The target was UPF0235 protein CVT80_05070 from Alphaproteobacteria, possibly a single domain of it.

Target sequence: MAARPRVSAEFDPAPFLDGTPFAVRATPRAGAEALRCEPGPPPVLHVRVTAPPDAGRANAAVVALLARALGVPKTRLELLRGGSGRDKLFRVRP

Starting antibody Fv, with the heavy chain (HC) and light chain (LC) each numbered sequentially: VH: QVQLVQSGAEVKKPGASVKVSCKAFGYTFTKHFIHWVRQAPGQGLEWVGWINPKNGETNYAQKFQGRVTMTRDTSISTAYMELSRLRSDDTAVYYCARLHFVRGSLDIWGQGTMVTVSS VL: DIQMTQSPSSVSASVGDRVTIACRASESVDVFLNWYQQRPGKAPQLLIYAADSLHSGVPSRFSGSGSGTDFTLTINSLQPEDFATYYCQQAKTTPLTFGGGTKLEIK

Structure prediction before any mutation:
Amino acid sequence: MAARPRVSAEFDPAPFLDGTPFAVRATPRAGAEALRCEPGPPPVLHVRVTAPPDAGRANAAVVALLARALGVPKTRLELLRGGSGRDKLFRVRP
Amino acid sequence: QVQLVQSGAEVKKPGASVKVSCKAFGYTFTKHFIHWVRQAPGQGLEWVGWINPKNGETNYAQKFQGRVTMTRDTSISTAYMELSRLRSDDTAVYYCARLHFVRGSLDIWGQGTMVTVSS
Amino acid sequence: DIQMTQSPSSVSASVGDRVTIACRASESVDVFLNWYQQRPGKAPQLLIYAADSLHSGVPSRFSGSGSGTDFTLTINSLQPEDFATYYCQQAKTTPLTFGGGTKLEIK
Repeated sequence: MAARPRVSAEFDPAPFLDGTPFAVRATPRAGAEALRCEPGPPPVLHVRVTAPPDAGRANAAVVALLARALGVPKTRLELLRGGSGRDKLFRVRP
Repeated sequence: QVQLVQSGAEVKKPGASVKVSCKAFGYTFTKHFIHWVRQAPGQGLEWVGWINPKNGETNYAQKFQGRVTMTRDTSISTAYMELSRLRSDDTAVYYCARLHFVRGSLDIWGQGTMVTVSS
Repeated sequence: DIQMTQSPSSVSASVGDRVTIACRASESVDVFLNWYQQRPGKAPQLLIYAADSLHSGVPSRFSGSGSGTDFTLTINSLQPEDFATYYCQQAKTTPLTFGGGTKLEIK
């Protein structure tokens, strides 16, 4: 079983699920997986992953963490912008 | 019915202070930030600042720093904006509005509070 | 601070017309751009969020487009209730800033 990422008890995934683009700030090579929401504007989901900073592995880890935190399959997550940078734009396809 | 209801119009002299209230109905008050926006007669919209009702944290536009204070009382789901050392160019309608915390949009607005500053 | 420039400042049009309003940001706001309608004597109301998403209850004759610095609000087949002032507003960073407004008047 994969360890659950640290997510604030206050985090509510429901508003992120309607197809609205949302910002993500990724931190690779972190000591543990974590997600927190910085309130806006715009809100930013700060995502810490243990994967190395190369874009392919970091992106896969970010997608996996977001899917678990949002309670959706990975296939509903769409990366709209920022595939090689830390600042990314995602949405959840309906 | 999600709504924000503001206190009534105020007439003030220069140098005085005004405190406008904004009561929330129909949603969890602490879930969304409250923003304050003003509109001088015949003019556009000007952002004043926001308050996080959950923890009381605030952020003010620079031109209002030192003159504006935003507070809230979570027990009555009410936000407040106080503007001190009023001058005639503070005459405006003051709106509170709810910022949707994901969409980043002011999706619910109060009816506005006219503040008139005149000698 | 991000400056928002709207054009035109006013437009005169007839019921049934199509109107476009432009909004330009002084630096990229990505898709974090909102549109509001303000009828005379009333508070503003949200029309469009995230550049192109209709707020709940907004008629489909309203549409938004753009990203980065250049944005457009389009109103198809104007109705009498659409004669109002329209504001764009960037929601990328504080201070939140509004365009100067576009007053839509009946011809």

All structures and binding outcomes here were computed, and none was measured.

## Mutant 1: LC Ala50→Val

Bottom line on LC Ala50→Val, in CDR-L2: poorer predicted binding. In the starting design the alanine rested against target Pro21, but the mutant could not be placed reliably on the target. A branched side chain may have been too bulky so close to the proline ring. The starting design remained the parent.

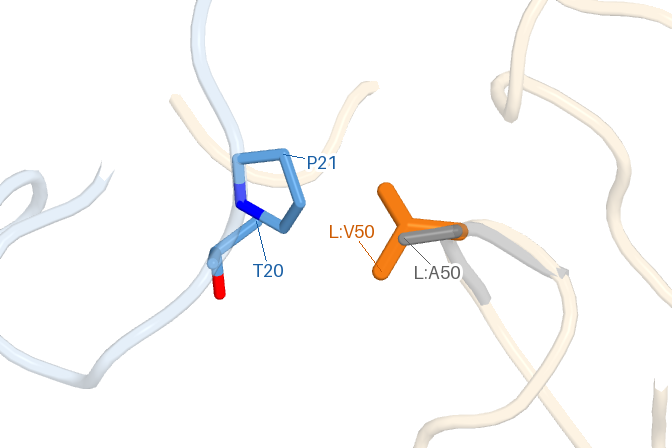
LC Ala50→Val laid onto the parent's pose near target Thr20 and Pro21, with the old side chain gray, the new one orange and target residues blue. Each close-up shows one of several predicted models, with close polar atoms joined by dashes; the discussion ignores those that don't recur across predictions.

## Mutant 2: LC Ser53→Arg

In this model, LC Ser53→Arg in CDR-L2 appeared to leave the binder better at binding the target. The serine had made no lasting contact. Arginine hydrogen-bonded to the backbone of target Asp18 and Gly19 and lay against Gly19 and Thr20, while HC Phe101 gained a contact with target Cys37. Reaching this loop with a long hydrogen-bond donor apparently outweighed any repulsion from nearby target Arg91. The mutant became the parent.

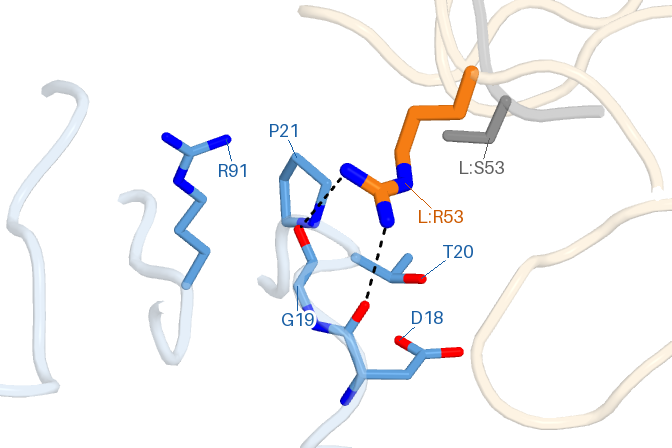
LC Ser53→Arg with target Asp18, Gly19, Thr20, Pro21 and Arg91.

## Mutant 3: LC Phe32→Tyr

With LC Phe32→Tyr in CDR-L1, the binder's predicted hold on the target loosened sharply. The phenylalanine had sat against target Pro42 and Leu89, and the mutant gave no dependable bound structure. Tyrosine adds only a hydroxyl, which suggested that this nonpolar patch lacked either room or a hydrogen-bond partner for it. Phenylalanine was kept.

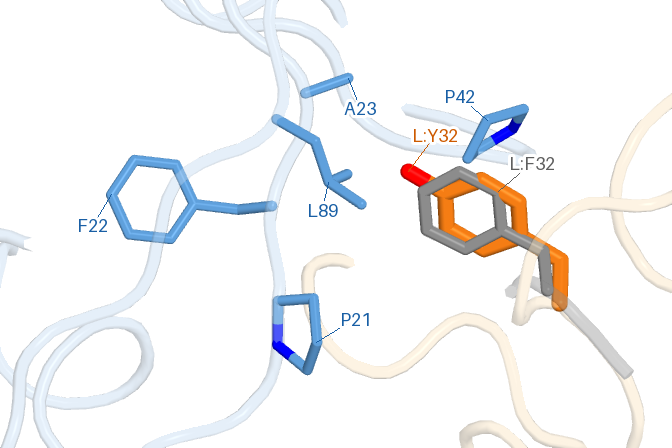
LC Phe32→Tyr among target Pro21, Phe22, Ala23, Pro42 and Leu89.

## Mutant 4: HC Arg103→Lys

In the prediction, HC Arg103→Lys in CDR-H3 rendered the binder far less sticky toward the target. Arginine had formed a salt bridge with target Asp18, whereas the lysine mutant's placement was uncertain. Positive charge alone seemed insufficient, perhaps because lysine lacks the reach and hydrogen-bond geometry of arginine's flat guanidinium group. The parent was retained.

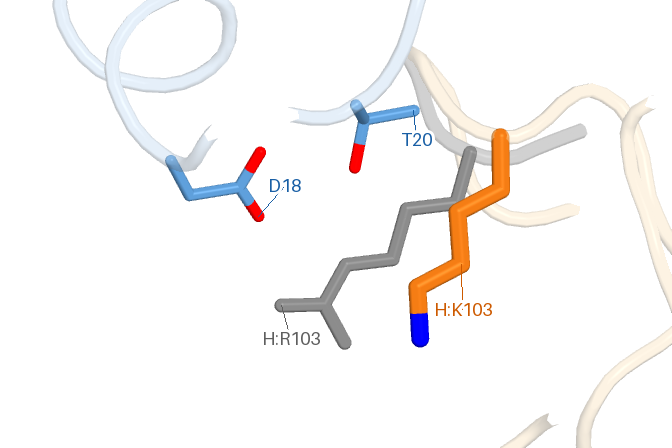
HC Arg103→Lys beside target Asp18 and Thr20.

## Mutant 5: HC Asp107→Gly

Bottom line on HC Asp107→Gly, near the base of CDR-H3: much poorer predicted binding. The aspartate had no persistent target contact and the mutant had no reliable pose, so contacts did not explain the result. Glycine may have made the loop too flexible to present its binding residues. The mutation was dropped.

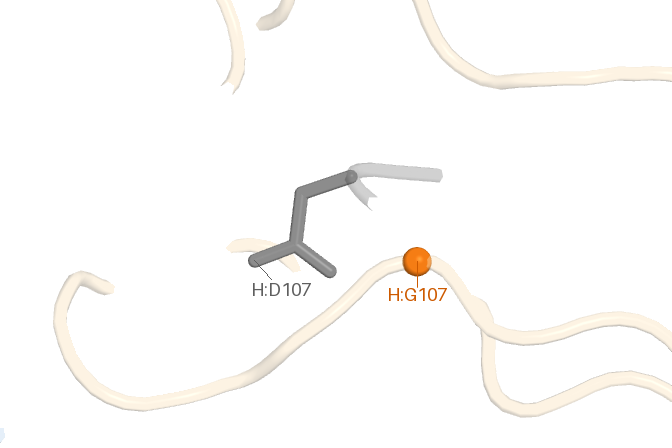
HC Asp107→Gly, with no target residue close enough to be drawn.

## Mutant 6: HC Arg103→Asn

In this model, HC Arg103→Asn appeared to leave the binder much worse at binding the target. Short, neutral asparagine could not reproduce the CDR-H3 salt bridge to target Asp18, and no convincing complex emerged. Together with the lysine result, this suggested that the site depended on both the charge and the shape of arginine, which stayed in place.

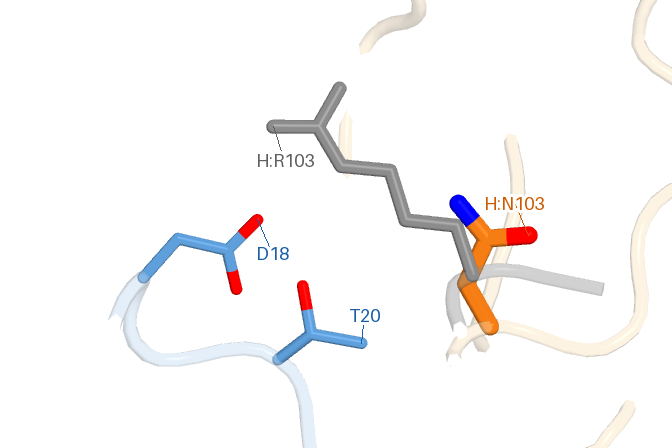
HC Arg103→Asn near target Asp18 and Thr20.

## Mutant 7: LC Arg53→Asn

With LC Arg53→Asn, the binder's modelled hold on the target loosened greatly. The CDR-L2 arginine had reached the backbone of target Asp18 and Gly19, but the mutant could not be positioned with confidence. Asparagine can also donate hydrogen bonds, though it was probably too short to span the same gap. The parent kept its arginine.

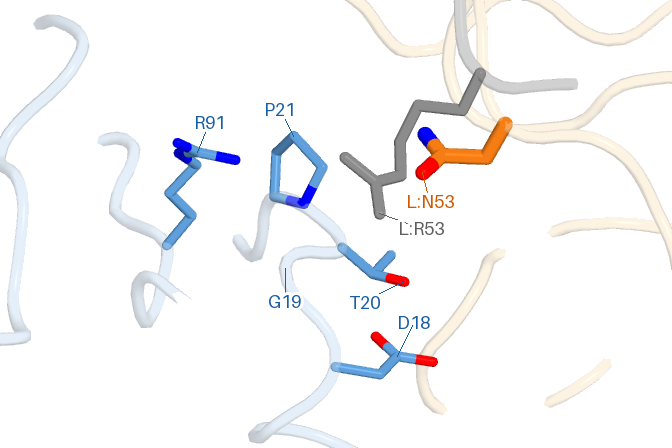
LC Arg53→Asn with target Asp18 through Pro21 and Arg91.

## Mutant 8: LC Arg53→Tyr

As computed, LC Arg53→Tyr rendered the binder far less sticky toward the target. The mutant lacked a trustworthy pose, so nothing could be seen to replace arginine's contacts along target Asp18, Gly19 and Thr20. Size alone was apparently not enough, and a rigid ring with one hydroxyl may have suited this backbone poorly compared with a flexible chain ending in several donors. Arginine was again retained.

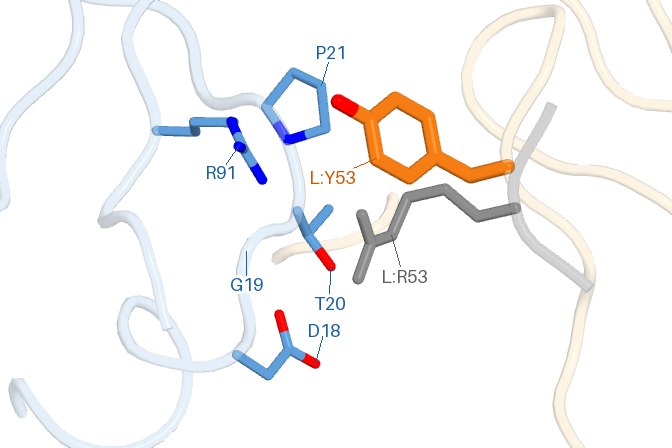
LC Arg53→Tyr beside target Asp18 through Pro21 and Arg91.

## Mutant 9: LC Asp30→Ile

Bottom line on LC Asp30→Ile, in CDR-L1: improved predicted binding. Aspartate had formed a salt bridge with Arg81 on a target strand. Isoleucine leaned against that same arginine, and HC Val102 picked up a contact with target Thr20. A salt bridge can contribute little once the cost of stripping water from its charges is paid, which may be why a nonpolar residue did better here. This mutant, which also carried LC Arg53, became the parent.

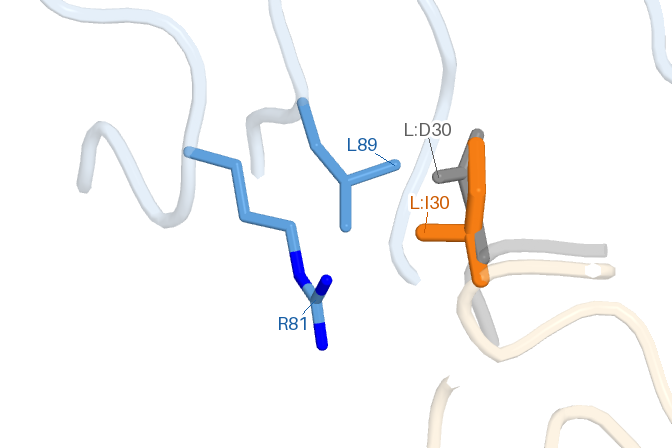
LC Asp30→Ile with target Arg81 and Leu89.

## Mutant 10: HC Gly104→Ser

In this model, HC Gly104→Ser in CDR-H3 appeared to leave the binder much better at binding the target. Glycine had made no stable contact, and serine only grazed target Pro41, Pro42 and Pro43. Meanwhile, LC Ile30 lost its contact with target Arg81. These changes did not account for so large a gain. Serine allows fewer backbone conformations than glycine, so it may have steadied the loop in its binding shape. The mutation joined LC Arg53 and LC Ile30 in the new parent.

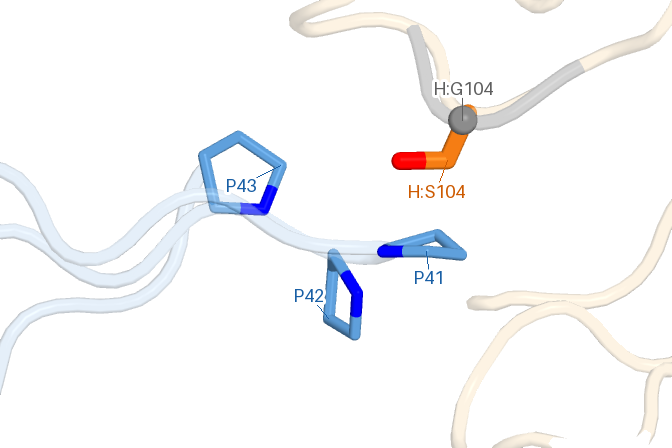
HC Gly104→Ser next to target Pro41, Pro42 and Pro43.

## Mutant 11: HC Phe33→Gly

With HC Phe33→Gly in CDR-H1, the binder's predicted hold on the target loosened. The ring had brushed target Pro39 and Gly40, while glycine kept only a faint contact with Pro39. HC His35 now met target Pro41, and HC Trp50 met Gly40 and Pro41. However, HC Phe101 lost target Pro39 and Pro43, and HC Val102 lost target Thr20. Despite its light contact, the ring may have helped set how the heavy chain sat on the target. Phenylalanine was kept.

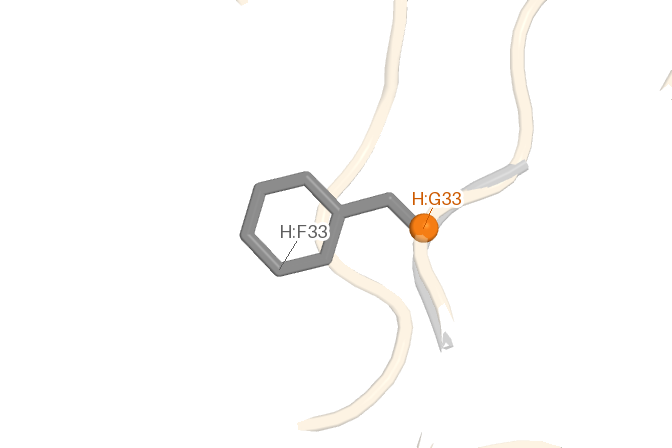
HC Phe33→Gly, with the parent laid onto the mutant's pose and no target residue near enough to be drawn.

## Mutant 12: HC Ser105→Ala

In the prediction, HC Ser105→Ala in CDR-H3 left the binder about as sticky toward the target as before. Neither residue made a consistent target contact, so the hydroxyl seemed dispensable. The mutation was not carried forward.

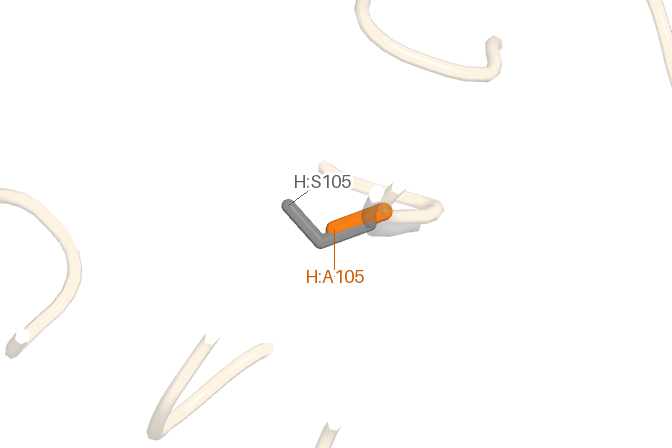
HC Ser105→Ala, with no target residue within drawing range.

## Mutant 13: LC Tyr49→Phe

Bottom line on LC Tyr49→Phe, in the framework beside CDR-L2: predicted binding essentially unaffected. Tyrosine had rested on target Thr20, which phenylalanine touched only lightly. Neither the hydroxyl nor the closer contact appeared to contribute much. The parent kept tyrosine.

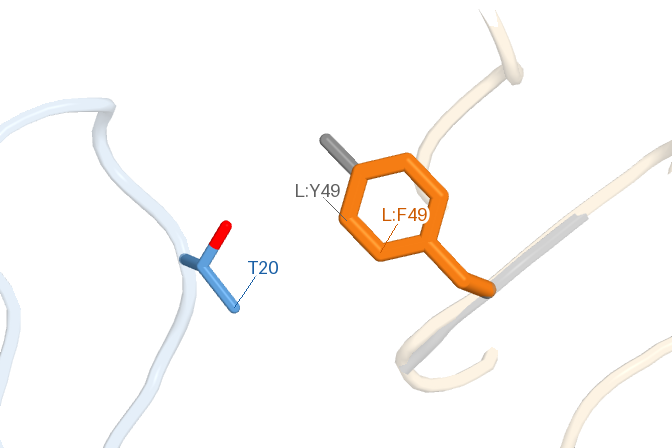
LC Tyr49→Phe beside target Thr20.

## Mutant 14: HC Phe101→Leu

In this model, HC Phe101→Leu in CDR-H3 appeared to leave the binder no better or worse at binding the target. Phenylalanine had nestled against target Phe16, Cys37, Pro39 and Pro43, and leucine kept all of these but Cys37. An aromatic ring was apparently unnecessary on this nonpolar surface. The parent was unchanged.

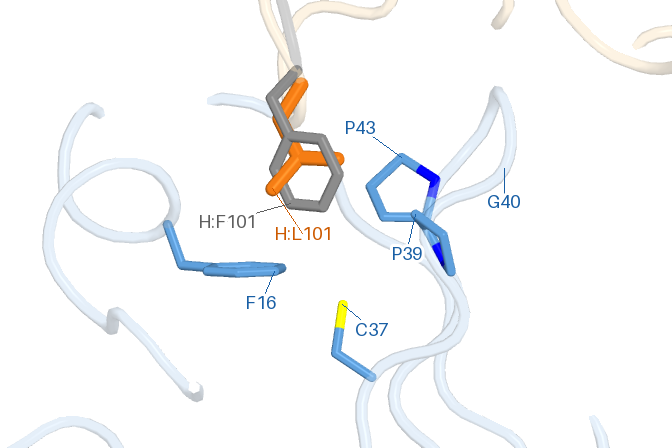
HC Phe101→Leu among target Phe16, Cys37, Pro39, Gly40 and Pro43.

## Mutant 15: HC Phe101→Gln

With HC Phe101→Gln, the binder's computed hold on the target was about unchanged. Glutamine gave up the ring's contacts with target Phe16 and Cys37 and only skimmed Pro39 and Pro43, while HC His35 gained a contact with target Pro41. That gain may have compensated, or this CDR-H3 position may have mattered less than its broad contact implied, which would also fit the leucine result. Phenylalanine stayed.

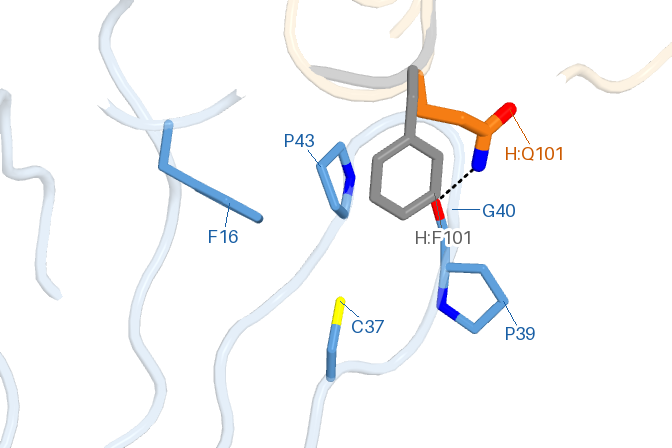
HC Phe101→Gln with target Phe16, Cys37, Pro39, Gly40 and Pro43.

## Mutant 16: HC Val102→Ser

As modelled, HC Val102→Ser in CDR-H3 rendered the binder no more or less sticky toward the target. Valine had lain against the target's helical Pro15 and Phe16 and its loop residue Thr20. Serine kept only Pro15 but added a hydrogen bond to its backbone, and HC Phe101 also came into contact with that proline. The new interactions plausibly offset the lost nonpolar contact. Valine was retained.

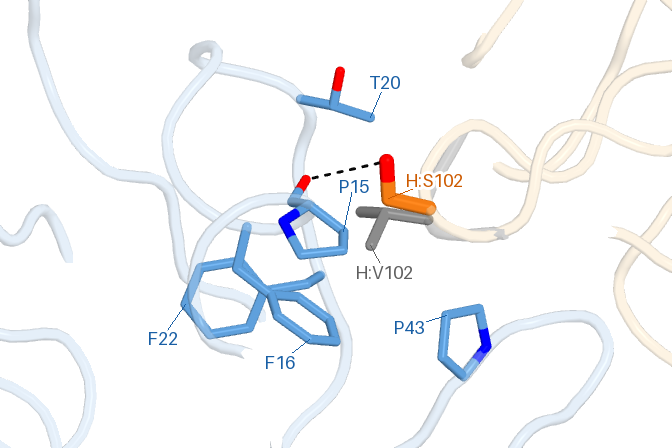
HC Val102→Ser near target Pro15, Phe16 and Thr20.

## Mutant 17: HC Val102→Trp

Bottom line on HC Val102→Trp: much poorer predicted binding. Tryptophan still met target Pro15 and Phe16 but no longer Thr20. Neighbouring HC Phe101 lost target Phe16, although LC Ile30 regained target Arg81. Since valine and serine had both been accommodated, the large indole probably crowded the site and disturbed the seating of CDR-H3. The mutation was dropped.

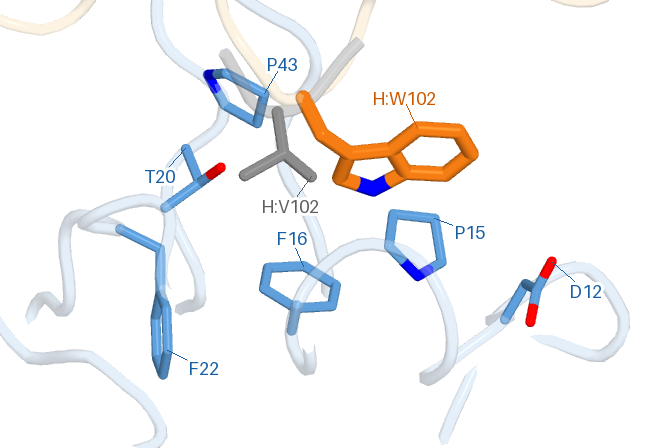
HC Val102→Trp near target Asp12, Pro15, Phe16 and Thr20.

## Mutant 18: HC Val102→Asp

In this model, HC Val102→Asp appeared to leave the binder far worse at binding the target. Of valine's partners, aspartate retained only target Pro15, and it placed a negative charge near target Asp18. Serine had shed the same contacts without a clear penalty, so the likelier causes were repulsion and the lack of a compensating backbone hydrogen bond. The parent was kept.

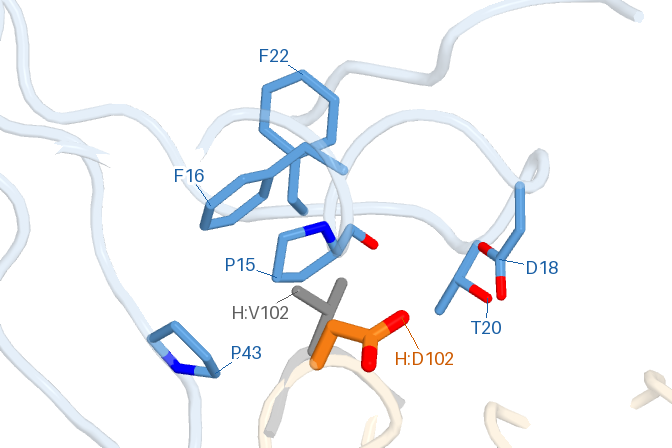
HC Val102→Asp with target Pro15, Phe16, Asp18 and Thr20.

## Best design

Mutant 10 ranked best overall, carrying LC Ser53→Arg, LC Asp30→Ile and HC Gly104→Ser. It was predicted to bind far better than the starting design, and its interface was modelled with confidence.

Final sequence: VH: QVQLVQSGAEVKKPGASVKVSCKAFGYTFTKHFIHWVRQAPGQGLEWVGWINPKNGETNYAQKFQGRVTMTRDTSISTAYMELSRLRSDDTAVYYCARLHFVRSSLDIWGQGTMVTVSS VL: DIQMTQSPSSVSASVGDRVTIACRASESVIVFLNWYQQRPGKAPQLLIYAADRLHSGVPSRFSGSGSGTDFTLTINSLQPEDFATYYCQQAKTTPLTFGGGTKLEIK

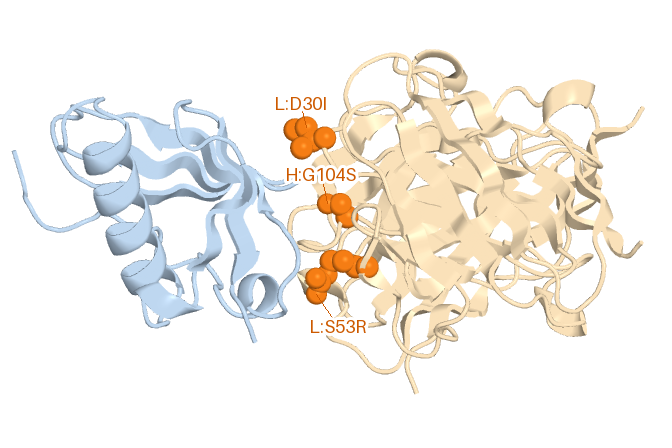
The whole final complex, with the target pale blue, the binder pale orange and the side chains that differ from the start as orange spheres.

## What the predictions favored

The predictions favored arginine at both HC 103 and LC 53, facing the target loop from Asp18 to Thr20. The former made a salt bridge to target Asp18 and the latter bonded to the loop's backbone. Every replacement tried for either arginine, even lysine at HC 103, was predicted to be very costly.

Target Pro21, Pro42 and Leu89 appeared to suit close-fitting nonpolar side chains, supplied by LC Val31 and LC Phe32, with alanine preferred to valine at LC 50. Isoleucine outranked aspartate at LC 30 despite giving up a salt bridge. Against target Pro15, HC 102 did best with a small, uncharged residue, either valine or serine.

HC Ser104, HC Asp107 and HC Phe33 each outranked glycine while making little or no target contact, possibly by supporting loop shape or orientation. HC 101, HC 105 and LC 49 tolerated the substitutions tried. Other final contacts went untested: HC Leu99 and LC Leu96 against target Pro41, salt bridges from HC Lys31 to target Asp12 and HC Lys54 to target Glu10, and a hydrogen bond from LC Ser67 to target Arg81.

The predictions argued against replacing either arginine, adding a hydroxyl to LC Phe32, placing great bulk or negative charge at HC 102, or using glycine at HC 33, HC 104 or HC 107.